The target was a ChsH2 C-terminal OB-fold domain-containing protein, with the sequence: MPEDFDRADCFTVEGKMALPYTYFAGKVGSRFITTLRDQKKILGVKCKTCNKVFVPPRQTCALCMEDVRENWVELKNEGEVTNYTVVRYDDRHLPRKAPFILAMVKLAGADTPMVHILEGIRPEKVKIGLKVKPVFAKEPTNTILDIDHFEPL

The starting minibinder had the sequence: GGFRFGFINFEFLFFIQEQAETLAMNRDNPEKARALAERDFEDYDDSDFDEDFDKEELLEEFVEFYEEVEKNGFDGQDLFKYFVENIVDAS

Folding the sequences together gives this model.
Amino acid sequence: MPEDFDRADCFTVEGKMALPYTYFAGKVGSRFITTLRDQKKILGVKCKTCNKVFVPPRQTCALCMEDVRENWVELKNEGEVTNYTVVRYDDRHLPRKAPFILAMVKLAGADTPMVHILEGIRPEKVKIGLKVKPVFAKEPTNTILDIDHFEPL
Amino acid sequence: GGFRFGFINFEFLFFIQEQAETLAMNRDNPEKARALAERDFEDYDDSDFDEDFDKEELLEEFVEFYEEVEKNGFDGQDLFKYFVENIVDAS
Repeated sequence: MPEDFDRADCFTVEGKMALPYTYFAGKVGSRFITTLRDQKKILGVKCKTCNKVFVPPRQTCALCMEDVRENWVELKNEGEVTNYTVVRYDDRHLPRKAPFILAMVKLAGADTPMVHILEGIRPEKVKIGLKVKPVFAKEPTNTILDIDHFEPL
Repeated sequence: GGFRFGFINFEFLFFIQEQAETLAMNRDNPEKARALAERDFEDYDDSDFDEDFDKEELLEEFVEFYEEVEKNGFDGQDLFKYFVENIVDAS
């Protein structure tokens, strides 16, 4: 495999854990975020052996252990809730004040869910299978919050 | 034992969710799951993290998390709920 890691195409994402830290998003994560920011497209990667589509994208197929970092596919802007929880804890590093809903959203065409904020519905009305769409941020954040939240279709 | 993260920021939750899915997909092959987790760190070196971040400690926390998953029998979706309820709320 080439050792061609081009840091010029990457950007730094500041970590927001309780302890301060900084890390690169990696080349795969950087393309995911910049494509989301600039084109409002949600990318994944497809393993050519097992045909699984991973969202968020990753470097290595979780089943086949093959390199998938260049196997980009675009996902549709619709999905369904496969799991959720109501966050009842406030913390300055969380993206919302409690209570708010974190959901696992499986986009149409993906074989993995992605975790994100669900809004536009009361927590007691959320159910597995709820159809949702992304709402994109009006201003760039250069993070996954360039999807501001998902909401019911 | 237990998790050592303190609070979870949203971007790090994304990374942890990815690792939990890898473990869930390879529940019957923990050596493969560990190898996959270790491979995900190959594109980062120690300079990609600030001096307070310890890559080896993070990997140890993944192993502990994986062992709790095996002990409790969670699947991938239950792992998300377990992780958020026990990591985010514990701090």

All structures and binding outcomes described here were computed, not measured.

The first trial made the binder changes M25P and D48L. Judged against the starting design, the variant's predicted hold was neither firmer nor looser. Proline in helix 1 kept methionine's contact with target L63 but lost F54, while the loop leucine packed against target T22 and A25, where aspartate had only grazed the surface. Loss and gain may have offset each other, and the starting sequence remained the working design.

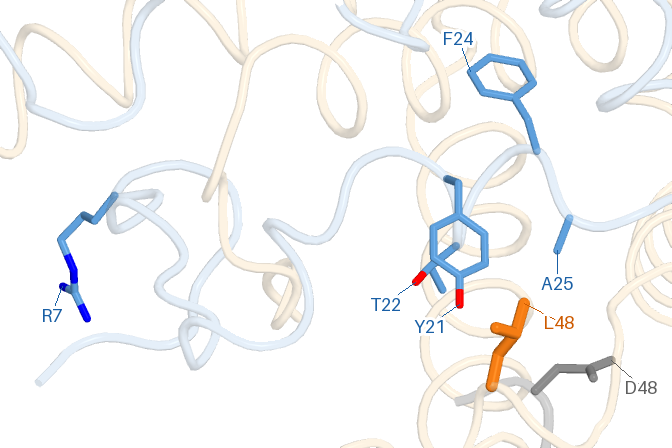
D48L beside target T22 and A25, with the old side chain gray, the new one orange and target residues blue. These views use one predicted model apiece and draw its polar contacts as dashes; a bond that most other predictions lack is treated as absent in the text.

Once N9V and D40E were introduced, the modelled binder became neither tighter nor weaker. The loop valine settled against target H93. In helix 2, glutamate exchanged aspartate's salt bridge to target R58 for hydrogen bonds to the Q59 and T60 backbone, suggesting that an acid here had alternative partners. Neither change was kept.

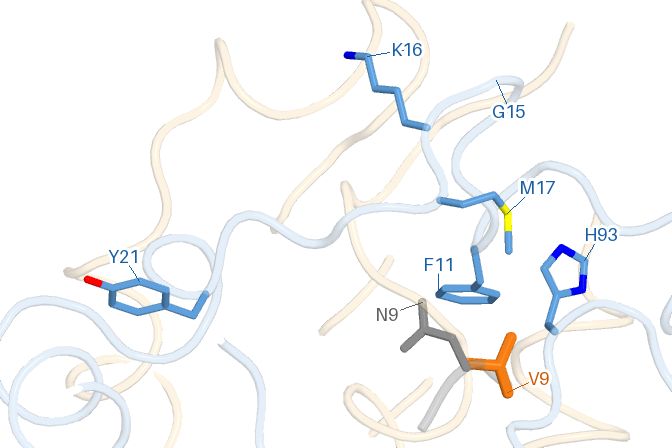
N9V with target Y21 and H93.

In the F5I and E18Q variant, the predicted interaction was preserved. Binder loop position 5 lost its contact with target M17, and the neutral glutamine in helix 1 replaced a salt bridge to target R58 with a hydrogen bond to the P57 backbone. Neither lost contact seemed essential, but the pair was not adopted.

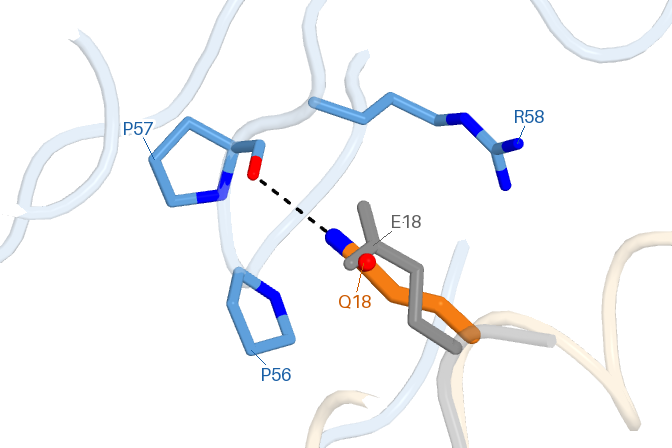
E18Q with target P56, P57 and R58.

Under E18W and V88W, the computed interface became neither stronger nor weaker. Binder W18 gave up the salt bridge but lay against target A25 and R58, while loop residue 88 traded target V87 for L94 and added a backbone hydrogen bond with Y89. The extra bulk brought no net benefit and was set aside.

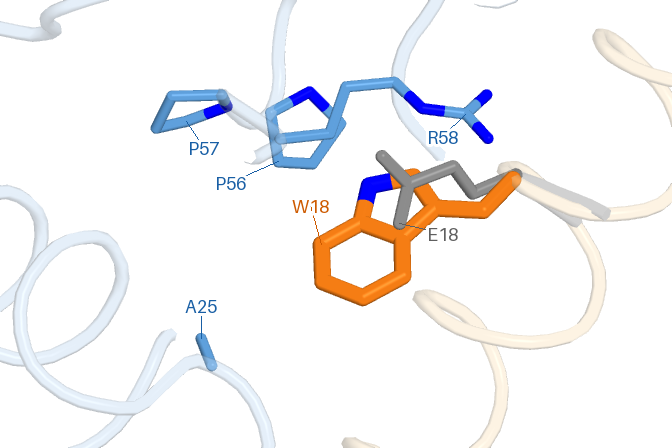
E18W with target A25 and R58.

The main finding for E21V and K32N was that they greatly weakened the predicted interaction. Binder E21, in helix 1, had rested on target P113; binder K32, in helix 2, had touched target M65 and hydrogen-bonded to the L63 backbone. The variant could not be placed reliably on the target, so no new contacts could explain the loss.

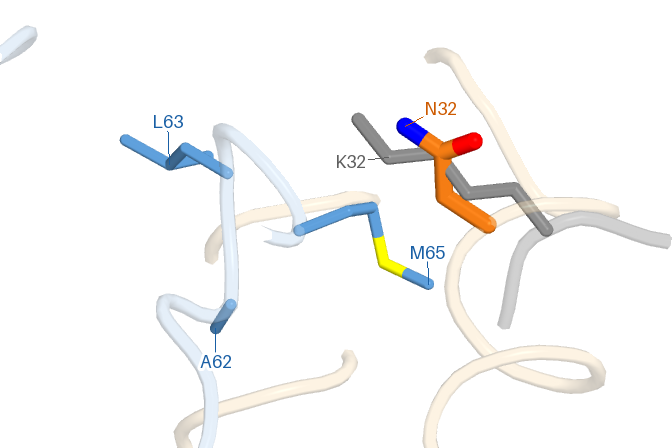
K32N with target A62, L63 and M65.

Judged against the working design, the L36I and F80W variant had a far firmer predicted hold. Isoleucine in helix 2 added target T60 to its neighbours A62 and M65, and nearby binder D40 gained a hydrogen bond to the target T60 backbone. Tryptophan in helix 4 stayed on target M104 and V115 but lost L102 and A103. A closer fit along the T60 loop may have helped, although neither change was tested alone. Both entered the working design.

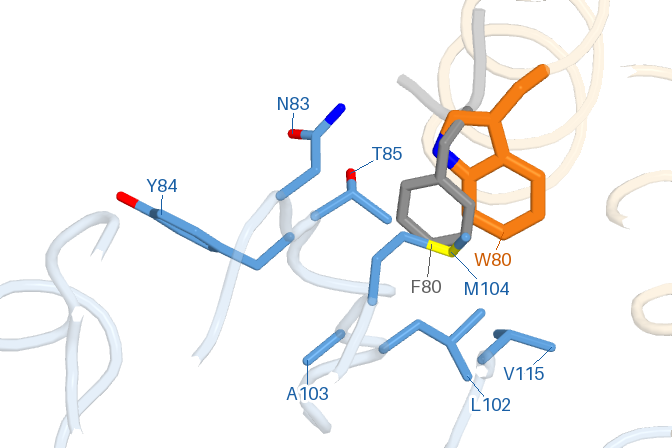
F80W with target L102, A103, M104 and V115.

Once F10I and D40V were introduced, predicted binding became far weaker. Binder F10, in helix 1, had filled a largely hydrophobic pocket formed by target P95, L102, H116, I117, I144 and L145; the smaller isoleucine reached only P95, I117 and I144. Valine, lacking a carboxylate, lost the bonds to target R58 and T60. Either loss could have mattered, and the pair was discarded.

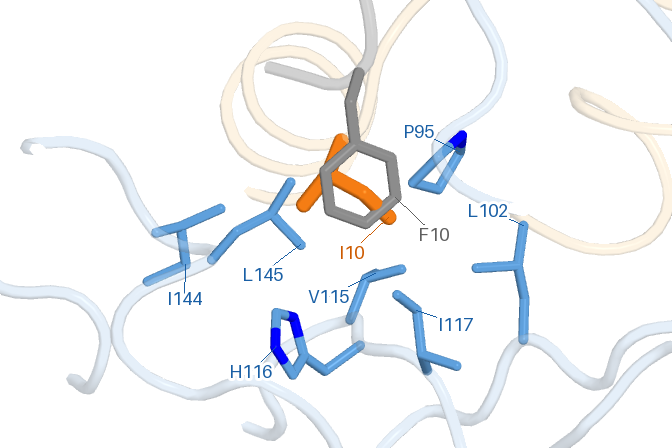
F10I among target P95, L102, H116, I117, I144 and L145.

In the F7I and F10I variant, the modelled interaction was weakened. Binder loop residue 7 now only brushed target H93, and position 10 retained just P95 and I144 of its pocket. Branched aliphatic side chains were apparently poor substitutes for broad aromatic rings, and neither was retained.

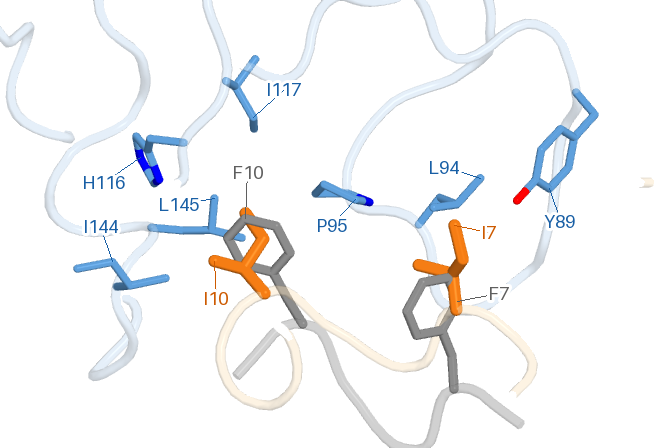
F7I and F10I with target L94, P95 and I144.

Under F14W and R39S, the predicted interface became weaker. Binder F14, in helix 1, had nestled among target Y23, F24, P56, M114, V115 and I144. Tryptophan kept P56 and I144 and reached F32, but the binder shifted, perhaps because the larger ring fitted poorly. Serine in helix 2 lost arginine's hydrogen bond to the target M65 backbone. The working design stood.

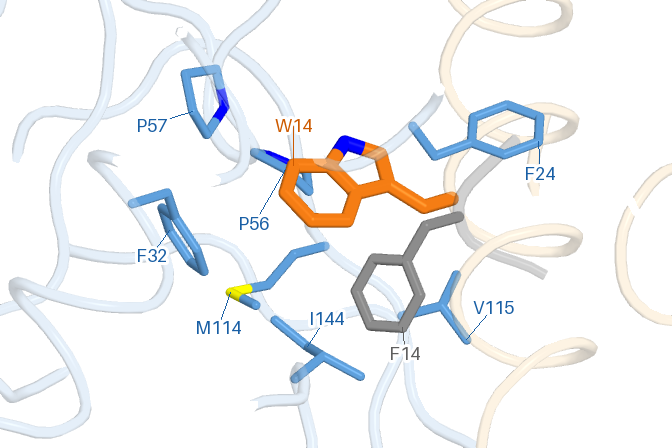
F14W with target F24, F32, P56 and I144.

The net effect of F10M and A90W was to weaken the computed interaction. Flexible methionine preserved much of the pocket but missed target I117 and L145, again suggesting that hydrophobicity could not replace the ring's shape. Tryptophan near the binder's C-terminus found no lasting partner. Both were dropped.

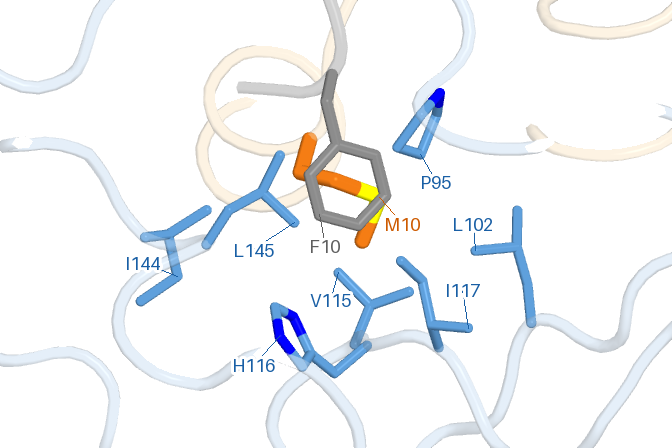
F10M among target P95, L102, I117 and L145.

Compared with the working design, the E11Y and F53I variant had a looser predicted hold. Binder E11, in helix 1, had hydrogen-bonded to the backbone of target Y23 and F24, a role well suited to a carboxylate. Tyrosine bonded to target T143 instead and packed more widely, while the loop isoleucine reached target L19. The added packing apparently did not repay the lost bonds, and neither change was kept.

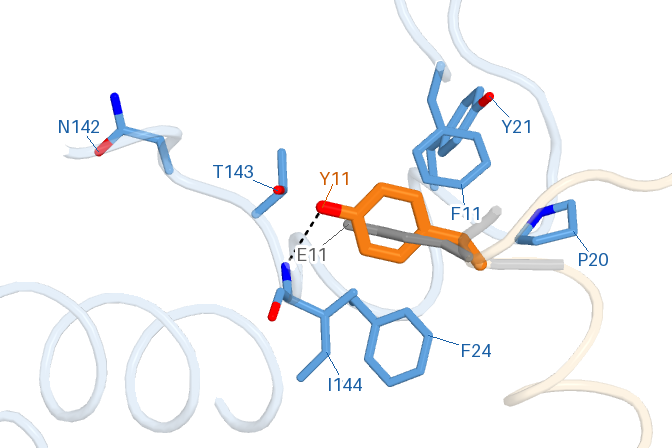
E11Y with target Y21, F24, T143 and I144.

Once F14M and E18A were introduced, the design was predicted to bind more weakly. Methionine, like tryptophan before it, touched target F32 but lost Y23, F24, M114 and V115. Alanine could not reproduce glutamate's hydrogen bond to target Y23 and scarcely reached R58. Both changes plausibly loosened helix 1, and they were not carried forward.

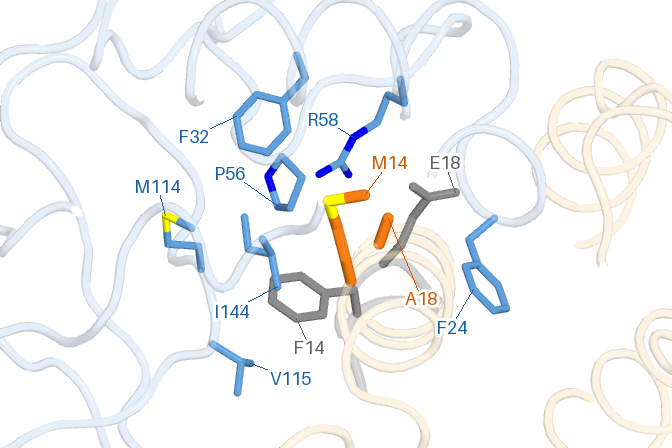
F14M and E18A with target F24, F32, P56 and R58.

In the E21D and S47E variant, the predicted interaction was greatly strengthened. The shorter aspartate sat against target T112, which glutamate had only skimmed, while binder loop position 47 made no stable contact before or after. As the binder shifted, its R39 and D40 gained hydrogen bonds with target Q59, although its D43 lost a salt bridge to target R69. These rearrangements did not clearly explain so large a gain. Both changes joined the working design.

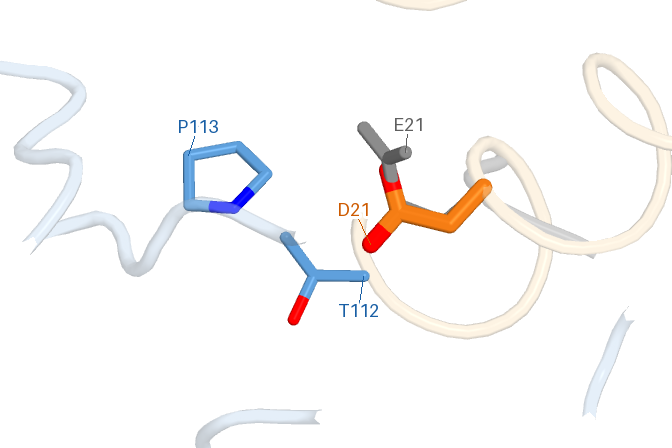
E21D with target T112 and P113.

Under G6P and K81S, the modelled interface became far weaker. Binder K81, in helix 4, had hydrogen-bonded to target N83 and the Y84 backbone while lying along T85; the short serine did none of this. Proline hardly met target D91 and may have constrained the loop preceding binder F10, which lost its backbone hydrogen bond with target H93. The pair was rejected.

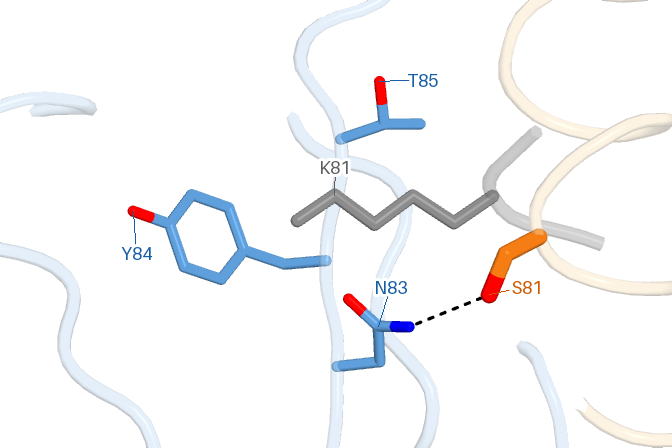
K81S with target N83, Y84 and T85.

The central result for F10L and Q77E was a much weaker predicted interaction. Leucine held target P95, I144 and L145 but lost L102, H116, I117 and the bond with H93. Binder loop residue 77 gave up only a marginal contact with target M104, so the underfilled pocket seemed the likelier cause. The working design was unchanged.

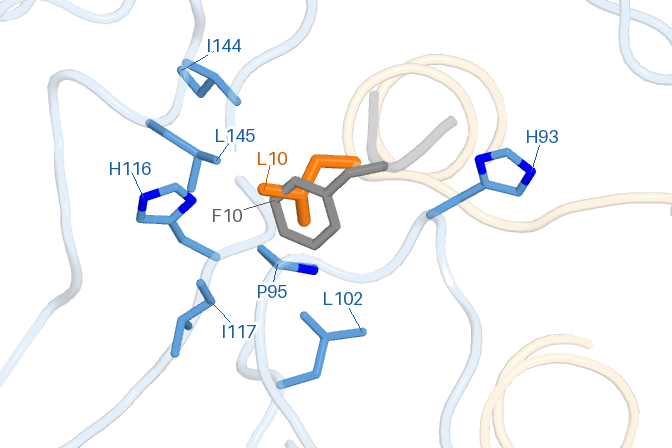
F10L among target H93, P95, L102, I144 and L145.

Judged against the working design, the F14Q and D40P variant's predicted hold was far looser. Glutamine hydrogen-bonded to the target V115 backbone but abandoned Y23, F24 and M114, leaving a polar group in a mostly nonpolar site. Proline removed the hydrogen bonds to target Q59 and T60 and may also have distorted helix 2. Neither was adopted.

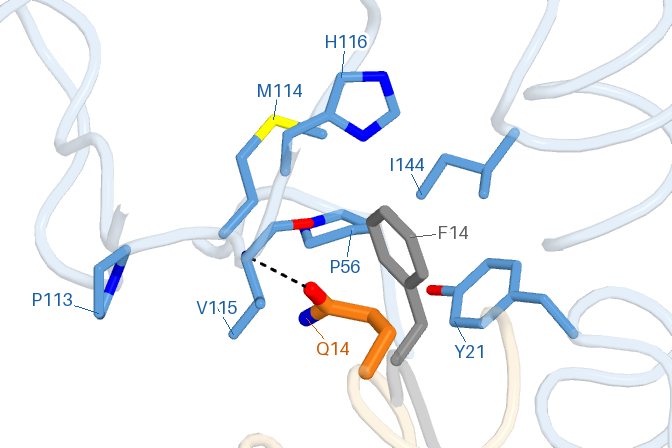
F14Q with target Y21, P56, M114 and V115.

The best design overall carried E21D, L36I, S47E and F80W, and was predicted to bind far better than the start. Its sequence was: GGFRFGFINFEFLFFIQEQADTLAMNRDNPEKARAIAERDFEDYDDEDFDEDFDKEELLEEFVEFYEEVEKNGFDGQDLWKYFVENIVDAS

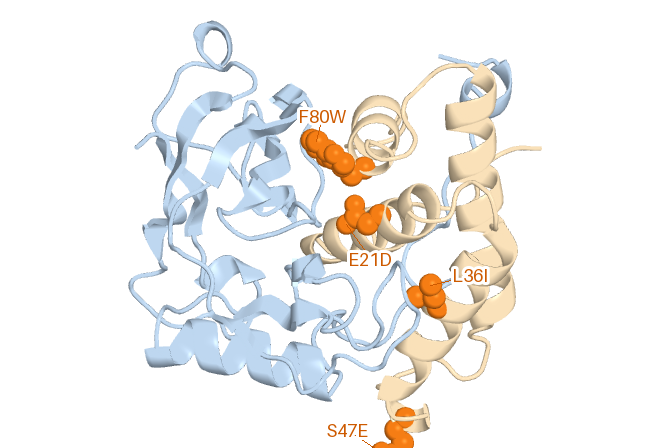
The final complex, with the target pale blue, the binder pale orange and side chains that differ from the start as orange spheres.

The predictions favored a binder anchored by phenylalanines at positions 10 and 14, filling adjoining hydrophobic sites around target I144. Every variant replacing either ring fared worse, although each also carried a second change. Around this core, they favored polar side chains able to bond with the target's backbone: binder E11 at target Y23, an acid at binder position 40 for target Q59 and T60, and the long binder residues K32, R39 and K81 at target L63, M65 and Y84, respectively.

The computed gains came in pairs: a branched isoleucine at binder position 36 with tryptophan at 80, and a short acid at 21 with glutamate at 47. The substitutions to avoid appeared to be aliphatic residues at 10, larger, flexible or polar residues at 14, valine or proline at 40, and those that exchanged bonds to the target's backbone for extra hydrophobic contact.